Side-chain changes in a minibinder against an ASCH domain protein

The target is an ASCH domain-containing protein from Carnobacteriaceae, and this sequence may cover just one domain of it: MHYFMGLYDRPFELVSSGKKTVEVRLNDIKRRKLKIGDIITFNKLTNPFEEVTVRIKDLTYYQTFKEMYQDIPAKTFGSEDVTLEEMLEKTHVIYPPEKEQEWGTLAISFVRSSED

The starting binder is a helical miniprotein of 75 residues: GKEEKNFMYQKFKEQFEDLDEDGLVEIKVAVKGYKKFFSKEIIREALYEFGKELEKIIGKELAEEKLAELLKVLQ

This is the structural model for those sequences.
């Protein structure tokens, strides 16, 4: 399957440069459809002419973002030099704890299609 | 032009997965950025087309509310 996802400027740049190889989302109904081998095209939200295409390498469920960040190296998210507390604080701005509790979390590991 | 309108319309559809609040926030961010590349008139036309698709999915009243929120960002 081929999916499209938007990224804010900084995460997009990190994916495009190869520094970010994992994206995080709530494990909601639409994310539960993802399968290993699926294609994702990320687009920069503010510039529709910037895209990067990746293939899903792995999908890992965690009940909480804390469990995820304790298991997966911060650099793979593009979060070098950031503490666990800082990562959680930023994440909960986007995904409130209530939604995290309701759905759980999903780590989407990928490789850029040019590296396949 | 027609091609620019259709291009933006497709981008809005891609951003608005399952019509949740996160999708609306993402479209608002995109509209602000798209002003650098497209005229306000062309963006408005694409948003109007997107609003018509929303009517088919969520009904006229809610779609008009969402569209009005998006159009405010153009101002």
């Amino acid at each position: 399957m081929h999916y499209f996802m938007g990224l804010y400027d900084r995460p997009f740049e990190l994916v495009s440069s190869g520094k970010k190889t994992v994206e995080v989302r709530l494990n909601d109904i639409k994310r539960r459809k993802l399968k290993i081998g699926d294609i994702i095209t990320f687009n920069k939200l503010t510039n529709p002419f910037e895209e990067v295409t990746v293939r899903i390498k792995d999908l890992t469920y965690y009940q909480t973002f804390k469990e995820m960040y304790q298991d997966i190296p911060a650099k793979t998210f593009g979060s070098e030099d950031v503490t666990l507390e800082e990562m959680l604080e930023k994440t909960h701005v986007i995904y409130p704890p209530e939604k995290e509790q309701e759905w759980g979390t999903l780590a989407i590991s990928f490789v850029r299609s040019s590296e396949d | 032009g027609k091609e620019e309108k259709n291009f933006m319309y497709q981008k809005f559809k891609e951003q608005f997965e399952d019509l949740d609040e996160d999708g609306l926030v993402e479209i608002k961010v995109a509209v602000k950025g798209y002003k650098k590349f497209f005229s306000k008139e062309i963006i408005r036309e694409a948003l109007y087309e997107f609003g018509k698709e929303l009517e088919k999915i969520i009904g006229k009243e809610l779609a008009e509310e969402k569209l009005a929120e998006l159009l405010k960002v153009l101002q």

The site includes a target loop running from Leu45 through Pro48 and Phe49, flanked by Asn43 and Glu51. It extends past Phe4, Gly6 and Tyr8 to a basic patch of Arg25, Lys30 and Arg31, with Asp28, Tyr95 and Lys99 nearby. The binder faces it with its first two helices and the loop joining them. All structures and outcomes here are computed rather than measured, so real binding may differ. Each design mutates the parent, meaning the best binder so far.

1. M8L/E14N seems to help predicted binding greatly. Both positions lie in helix 1, where Leu8, like the methionine, makes no lasting contact, and Asn14 rests against target Phe4 as the glutamate did. The visible change is at binder Asp18, which now meets target Met5 and hydrogen bonds to the Gly6 backbone. The connecting loop may be better seated, but neither mutation can be credited alone. This design becomes the parent.

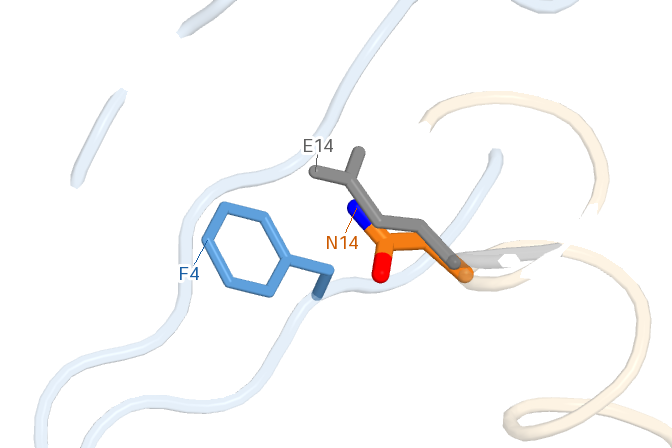
E14N beside target Phe4, with the old side chain in gray, the new one in orange and the target in blue. In every panel, a dashed line is a polar contact in that particular model; some don't hold up in repeat predictions, and the text doesn't count them.

2. Predicted affinity after F7W/D18E stands far below the parent's. Trp7 in helix 1 still covers target Pro48 and Phe49. In the loop, Glu18 keeps links to target Lys30 and Arg31 but loses the aspartate's contacts with Met5, Gly6 and Arg25, and binder Gln15 leaves target Leu45. Either larger side chain could be a poor fit.

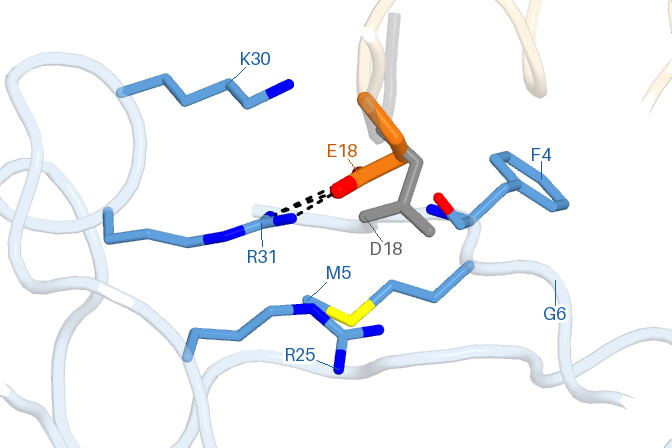
D18E with target Phe4, Met5, Gly6, Arg25, Lys30 and Arg31.

3. If you make E17D, modelled binding stays about the same. This loop residue hydrogen bonds to target Lys30 through its backbone both before and after, which probably explains why shortening the side chain matters so little. The parent keeps Glu17.

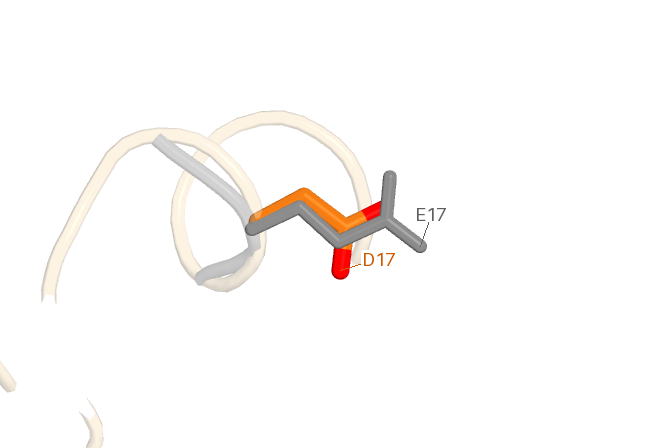
E17D, with no target residue close enough to be drawn.

4. With D18G/F37S, the interaction is predicted to be strongly disfavoured. Gly18 gives up the aspartate's whole network, including salt bridges to target Arg25 and Arg31, while Ser37 in helix 2 loses the ring's contacts with target Asn47, Pro48 and Phe49. The binder shifts, pairing its Glu26 and Asp22 with those arginines, but this apparently cannot make up for weakening separate parts of the interface at once.

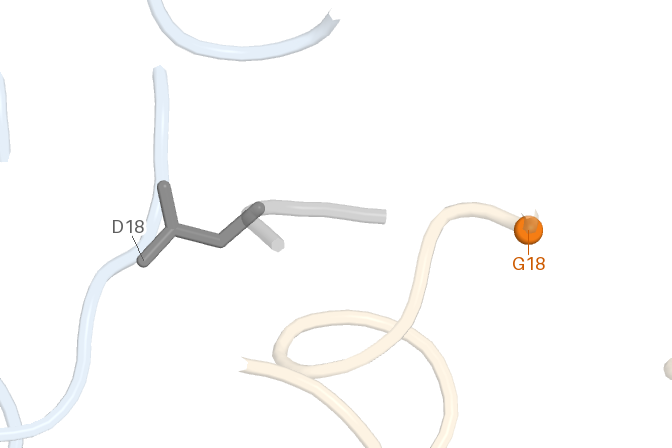
D18G, with the old binder laid onto the new pose and no target residue near enough to draw.

5. K11I seems to hurt predicted binding badly. Lys11 in helix 1 lies along target Pro48, hydrogen bonds to its backbone and forms a salt bridge with target Glu51. Isoleucine preserves only the nonpolar contact, suggesting that the charged tip is what counts. Binder Asp18 also loses its bond to target Gly6, and new contacts from binder Leu19 and Asp22 do not compensate.

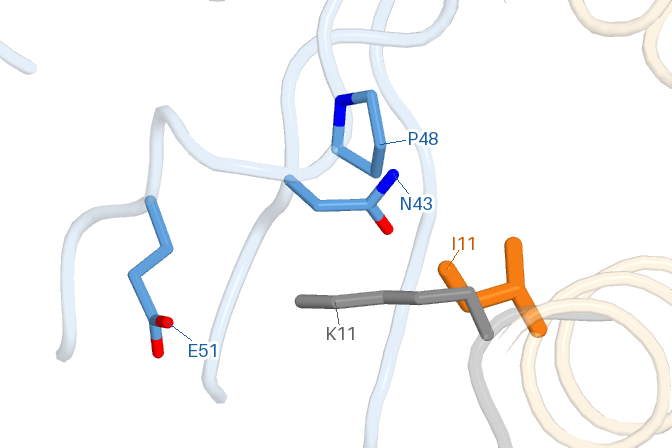
K11I with target Asn43, Pro48 and Glu51.

6. Computed affinity after K11R/E17H falls below that of the parent. Arg11 reproduces the lysine's interactions with target Pro48 and Glu51, and His17 retains the backbone bond to target Lys30, so the mutated residues' own contacts do not explain the drop. The loss of the bond from binder Asp18 to target Gly6 may contribute.

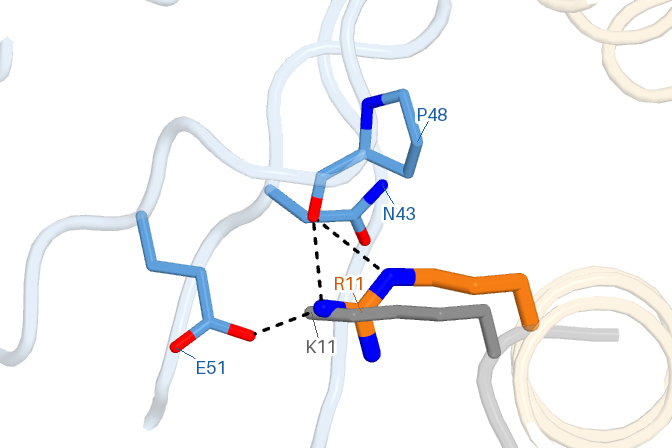
K11R with target Asn43, Pro48 and Glu51.

7. Make V29K in helix 2, and predicted binding goes down. The valine only grazes target Tyr8, Leu45 and Thr46, whereas the lysine settles against Tyr8 alone. Closer contact brings no benefit here, perhaps because it places a charge among uncharged neighbours with no partner to offset it.

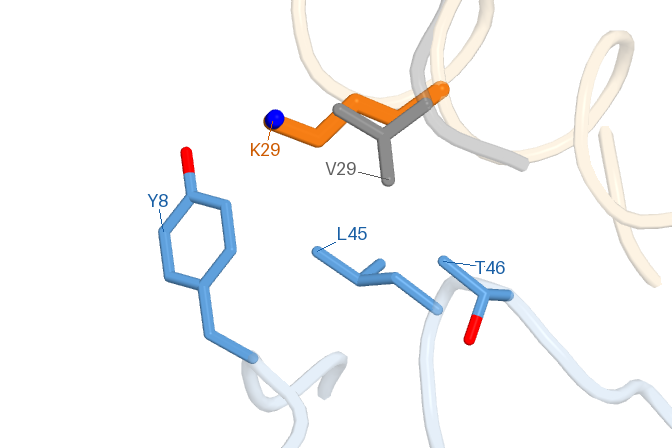
V29K with target Tyr8, Leu45 and Thr46.

8. Under F7D/Y34S, association is expected to be heavily disfavoured. In the parent, Phe7 sits against target Pro48 and Phe49, while Tyr34 in helix 2 meets target Thr46 and Pro48. The variant cannot be placed reliably, so its contacts are unknown. Replacing both rings with small polar groups plausibly removes much of the surface that holds the target loop.

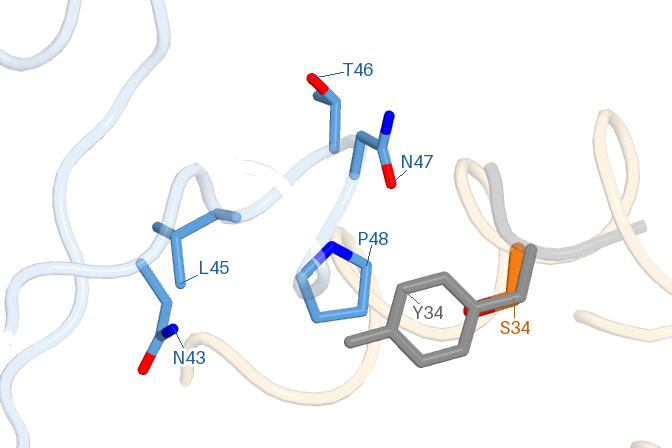
Y34S with target Asn43, Leu45, Thr46, Asn47 and Pro48.

9. A30T/Y34E appears very damaging to modelled binding, and again the binder's position is uncertain. The parent's Ala30, in helix 2, lightly brushes target Leu45, and threonine might crowd that spot. Glu34 would put a charge where an aromatic ring met target Thr46 and Pro48. Loss of binder Tyr34 is shared with design 8, though neither design isolates it.

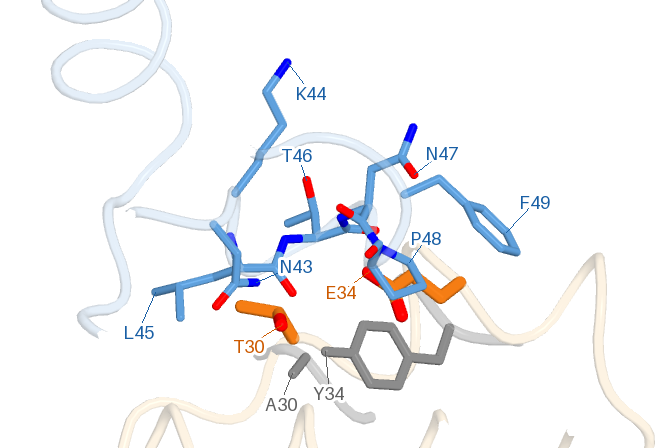
A30T/Y34E laid onto the earlier design's pose, with target residues Asn43 through Phe49.

10. Predicted affinity after D18G alone stands below the parent's. Glycine makes only glancing contact with target Phe4 and Arg31, losing the aspartate's salt bridges and hydrogen bonds, and it may loosen the loop too. Binder Glu26 also leaves target Tyr8. The penalty is smaller than in design 4, which implies that removing binder Phe37 added a cost there.

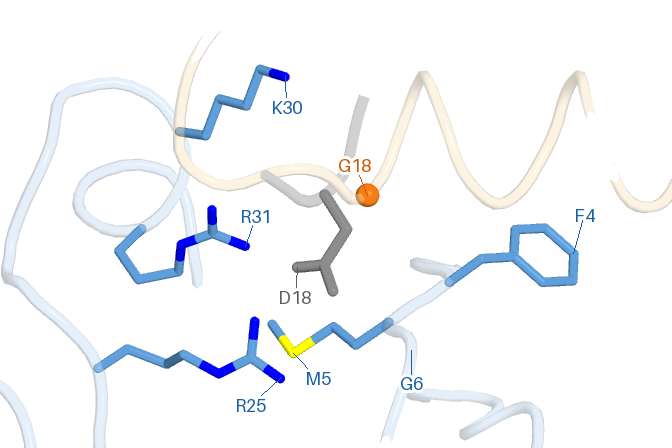
D18G with target Phe4, Met5, Gly6, Arg25, Lys30 and Arg31.

11. If you make D22E, computed binding goes up. Asp22, early in helix 2, has no stable partner, but glutamate forms salt bridges with target Arg25, Lys30 and Arg31 and a hydrogen bond to Tyr95. The extra methylene seems to bring the carboxylate within reach of the basic patch. That apparently outweighs its closeness to target Asp28 and the lost contacts of binder Gln15 and Asp18 with target Leu45, Met5 and Gly6. The mutation is carried forward.

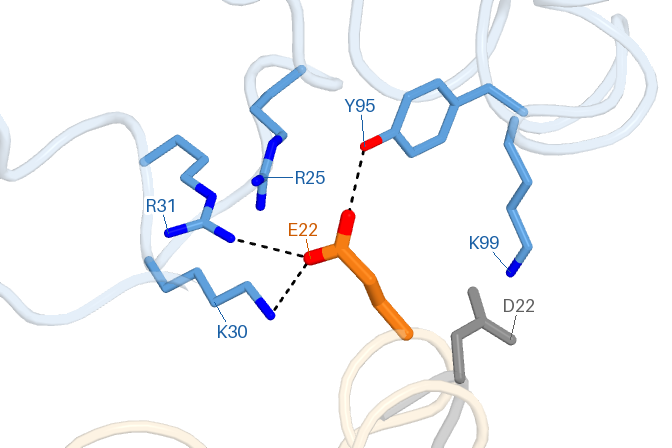
D22E with target Arg25, Lys30, Arg31, Tyr95 and Lys99.

12. With E26V, the modelled interaction is disfavoured. Either side chain at this helix 2 position touches target Leu45, but binder Glu22 loses its salt bridges to target Arg25, Lys30 and Arg31. Some earlier contacts return at binder Gln15, Glu17 and Asp18. The cost looks indirect, perhaps arising from how the helix sits against the basic patch.

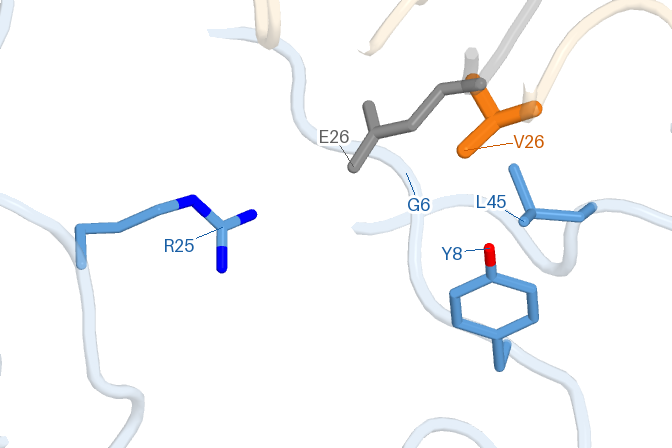
E26V with target Gly6, Tyr8, Arg25 and Leu45.

13. E21L seems to hurt predicted binding. Glu21, near the start of helix 2, pairs with target Lys99, whereas leucine finds no lasting contact. Its neighbour Glu22 also loses its salt bridges, even as the binder loop regains contacts with target Met5, Gly6 and Lys30. The pairing with Lys99 may therefore help hold this end of the helix in place.

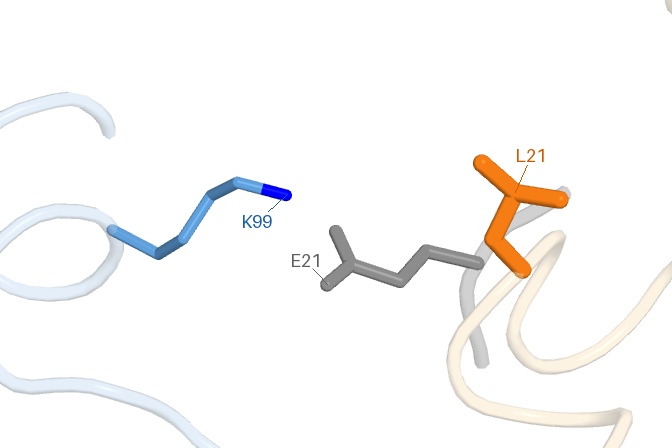
E21L with target Lys99.

14. Expected affinity after F7Y lies far below the parent's. Tyrosine stays against target Phe49 but exchanges nonpolar contact with Pro48 for a hydrogen bond to its backbone, while binder Phe38 picks up contact with that proline. Accommodating the hydroxyl may displace the ring or cost more in desolvation than the bond returns, although the contacts hardly account for so large a drop.

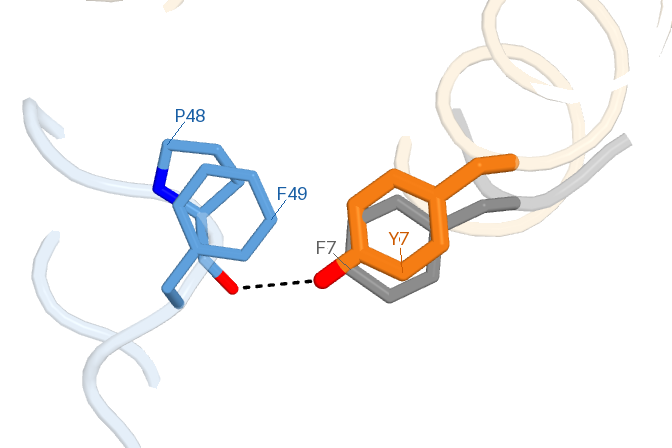
F7Y with target Pro48 and Phe49.

15. Make G23E/V25K in helix 2, and predicted binding rises. Glu23 forms a salt bridge with target Lys30 where glycine had no partner, while Lys25, like the valine, only skims target Tyr8. Lys30 also trades binder Glu22 for Asp18, and binder Leu8 and Glu26 gain contact with target Pro48 and Tyr8, respectively. The added acid is the more obvious explanation, but neither mutation is tested alone. Both pass into the parent.

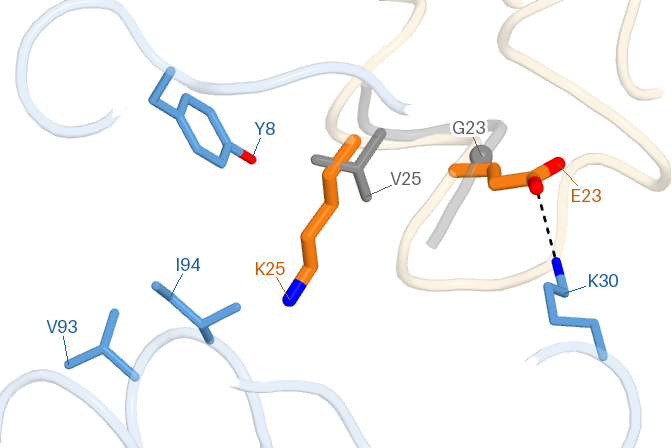
G23E/V25K with target Tyr8, Lys30, Val93 and Ile94.

16. Under F7E/E23R, the computed interaction is strongly disfavoured. Glu7 scarcely reaches target Pro48 and Phe49, and binder Leu8 and Lys11 lose their hold on that proline. Arg23 gives up the salt bridge to target Lys30 and brings a positive charge near target Arg25. Both changes look mismatched to their surroundings, despite new contacts from binder Glu22 to target Tyr8 and Ile94.

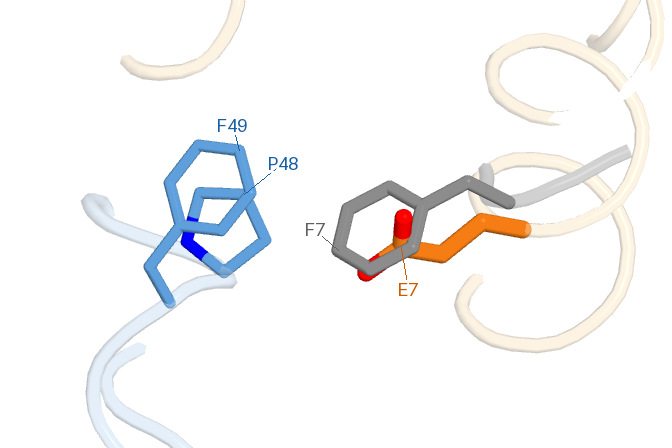
F7E with target Pro48 and Phe49.

17. E26V/V29K seems to weaken predicted binding severely. Val26 keeps target Leu45 but loses Tyr8, while Lys29 lies against target Tyr8 and Thr46. Binder Asp18 switches from target Lys30 to Met5, Gly6 and Arg25, and binder Glu22 and Gln15 lose target Arg25 and Asn43, respectively. Each mutation was unfavourable alone in an earlier parent, so their costs plausibly accumulate.

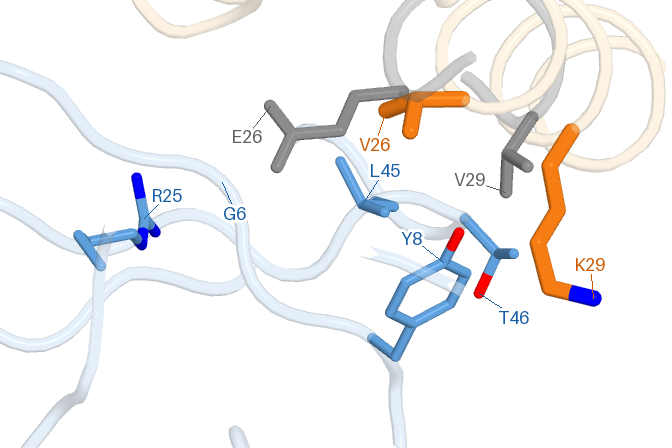
E26V/V29K with target Gly6, Tyr8, Arg25, Leu45 and Thr46.

The best of the series is design 15, which carries M8L/E14N/D22E/G23E/V25K. Its interface is confidently modelled, and it is predicted to bind far better than the starting binder. Its sequence is: GKEEKNFLYQKFKNQFEDLDEEELKEIKVAVKGYKKFFSKEIIREALYEFGKELEKIIGKELAEEKLAELLKVLQ

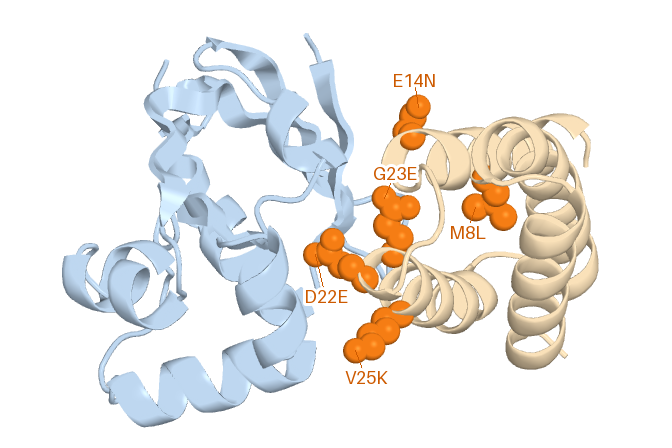
The whole final complex, with the target in pale blue, the binder in pale orange and side chains that differ from the start as orange spheres.

The predictions favour a binder that surrounds the target's Pro48 and Phe49 with aromatic rings, here Phe7, Tyr34, Phe37 and Phe38. Binder position 7 does best as phenylalanine, with even tyrosine costly, while the evidence for Tyr34 and Phe37 comes from paired mutations. Beside these rings, lysine is preferred at position 11, where it reaches both the target's Pro48 backbone and Glu51.

Toward the target's basic residues, the predictions favour acids of suitable length: aspartate at binder position 18 and glutamate at 21, 22 and probably 23. Binder Glu26 is also preferred over valine, while position 17 accepts either acid. The changes to avoid are small or charged replacements for the rings, lysine at binder position 29, and removal or reversal of the charges facing target Arg25, Lys30, Arg31 and Lys99.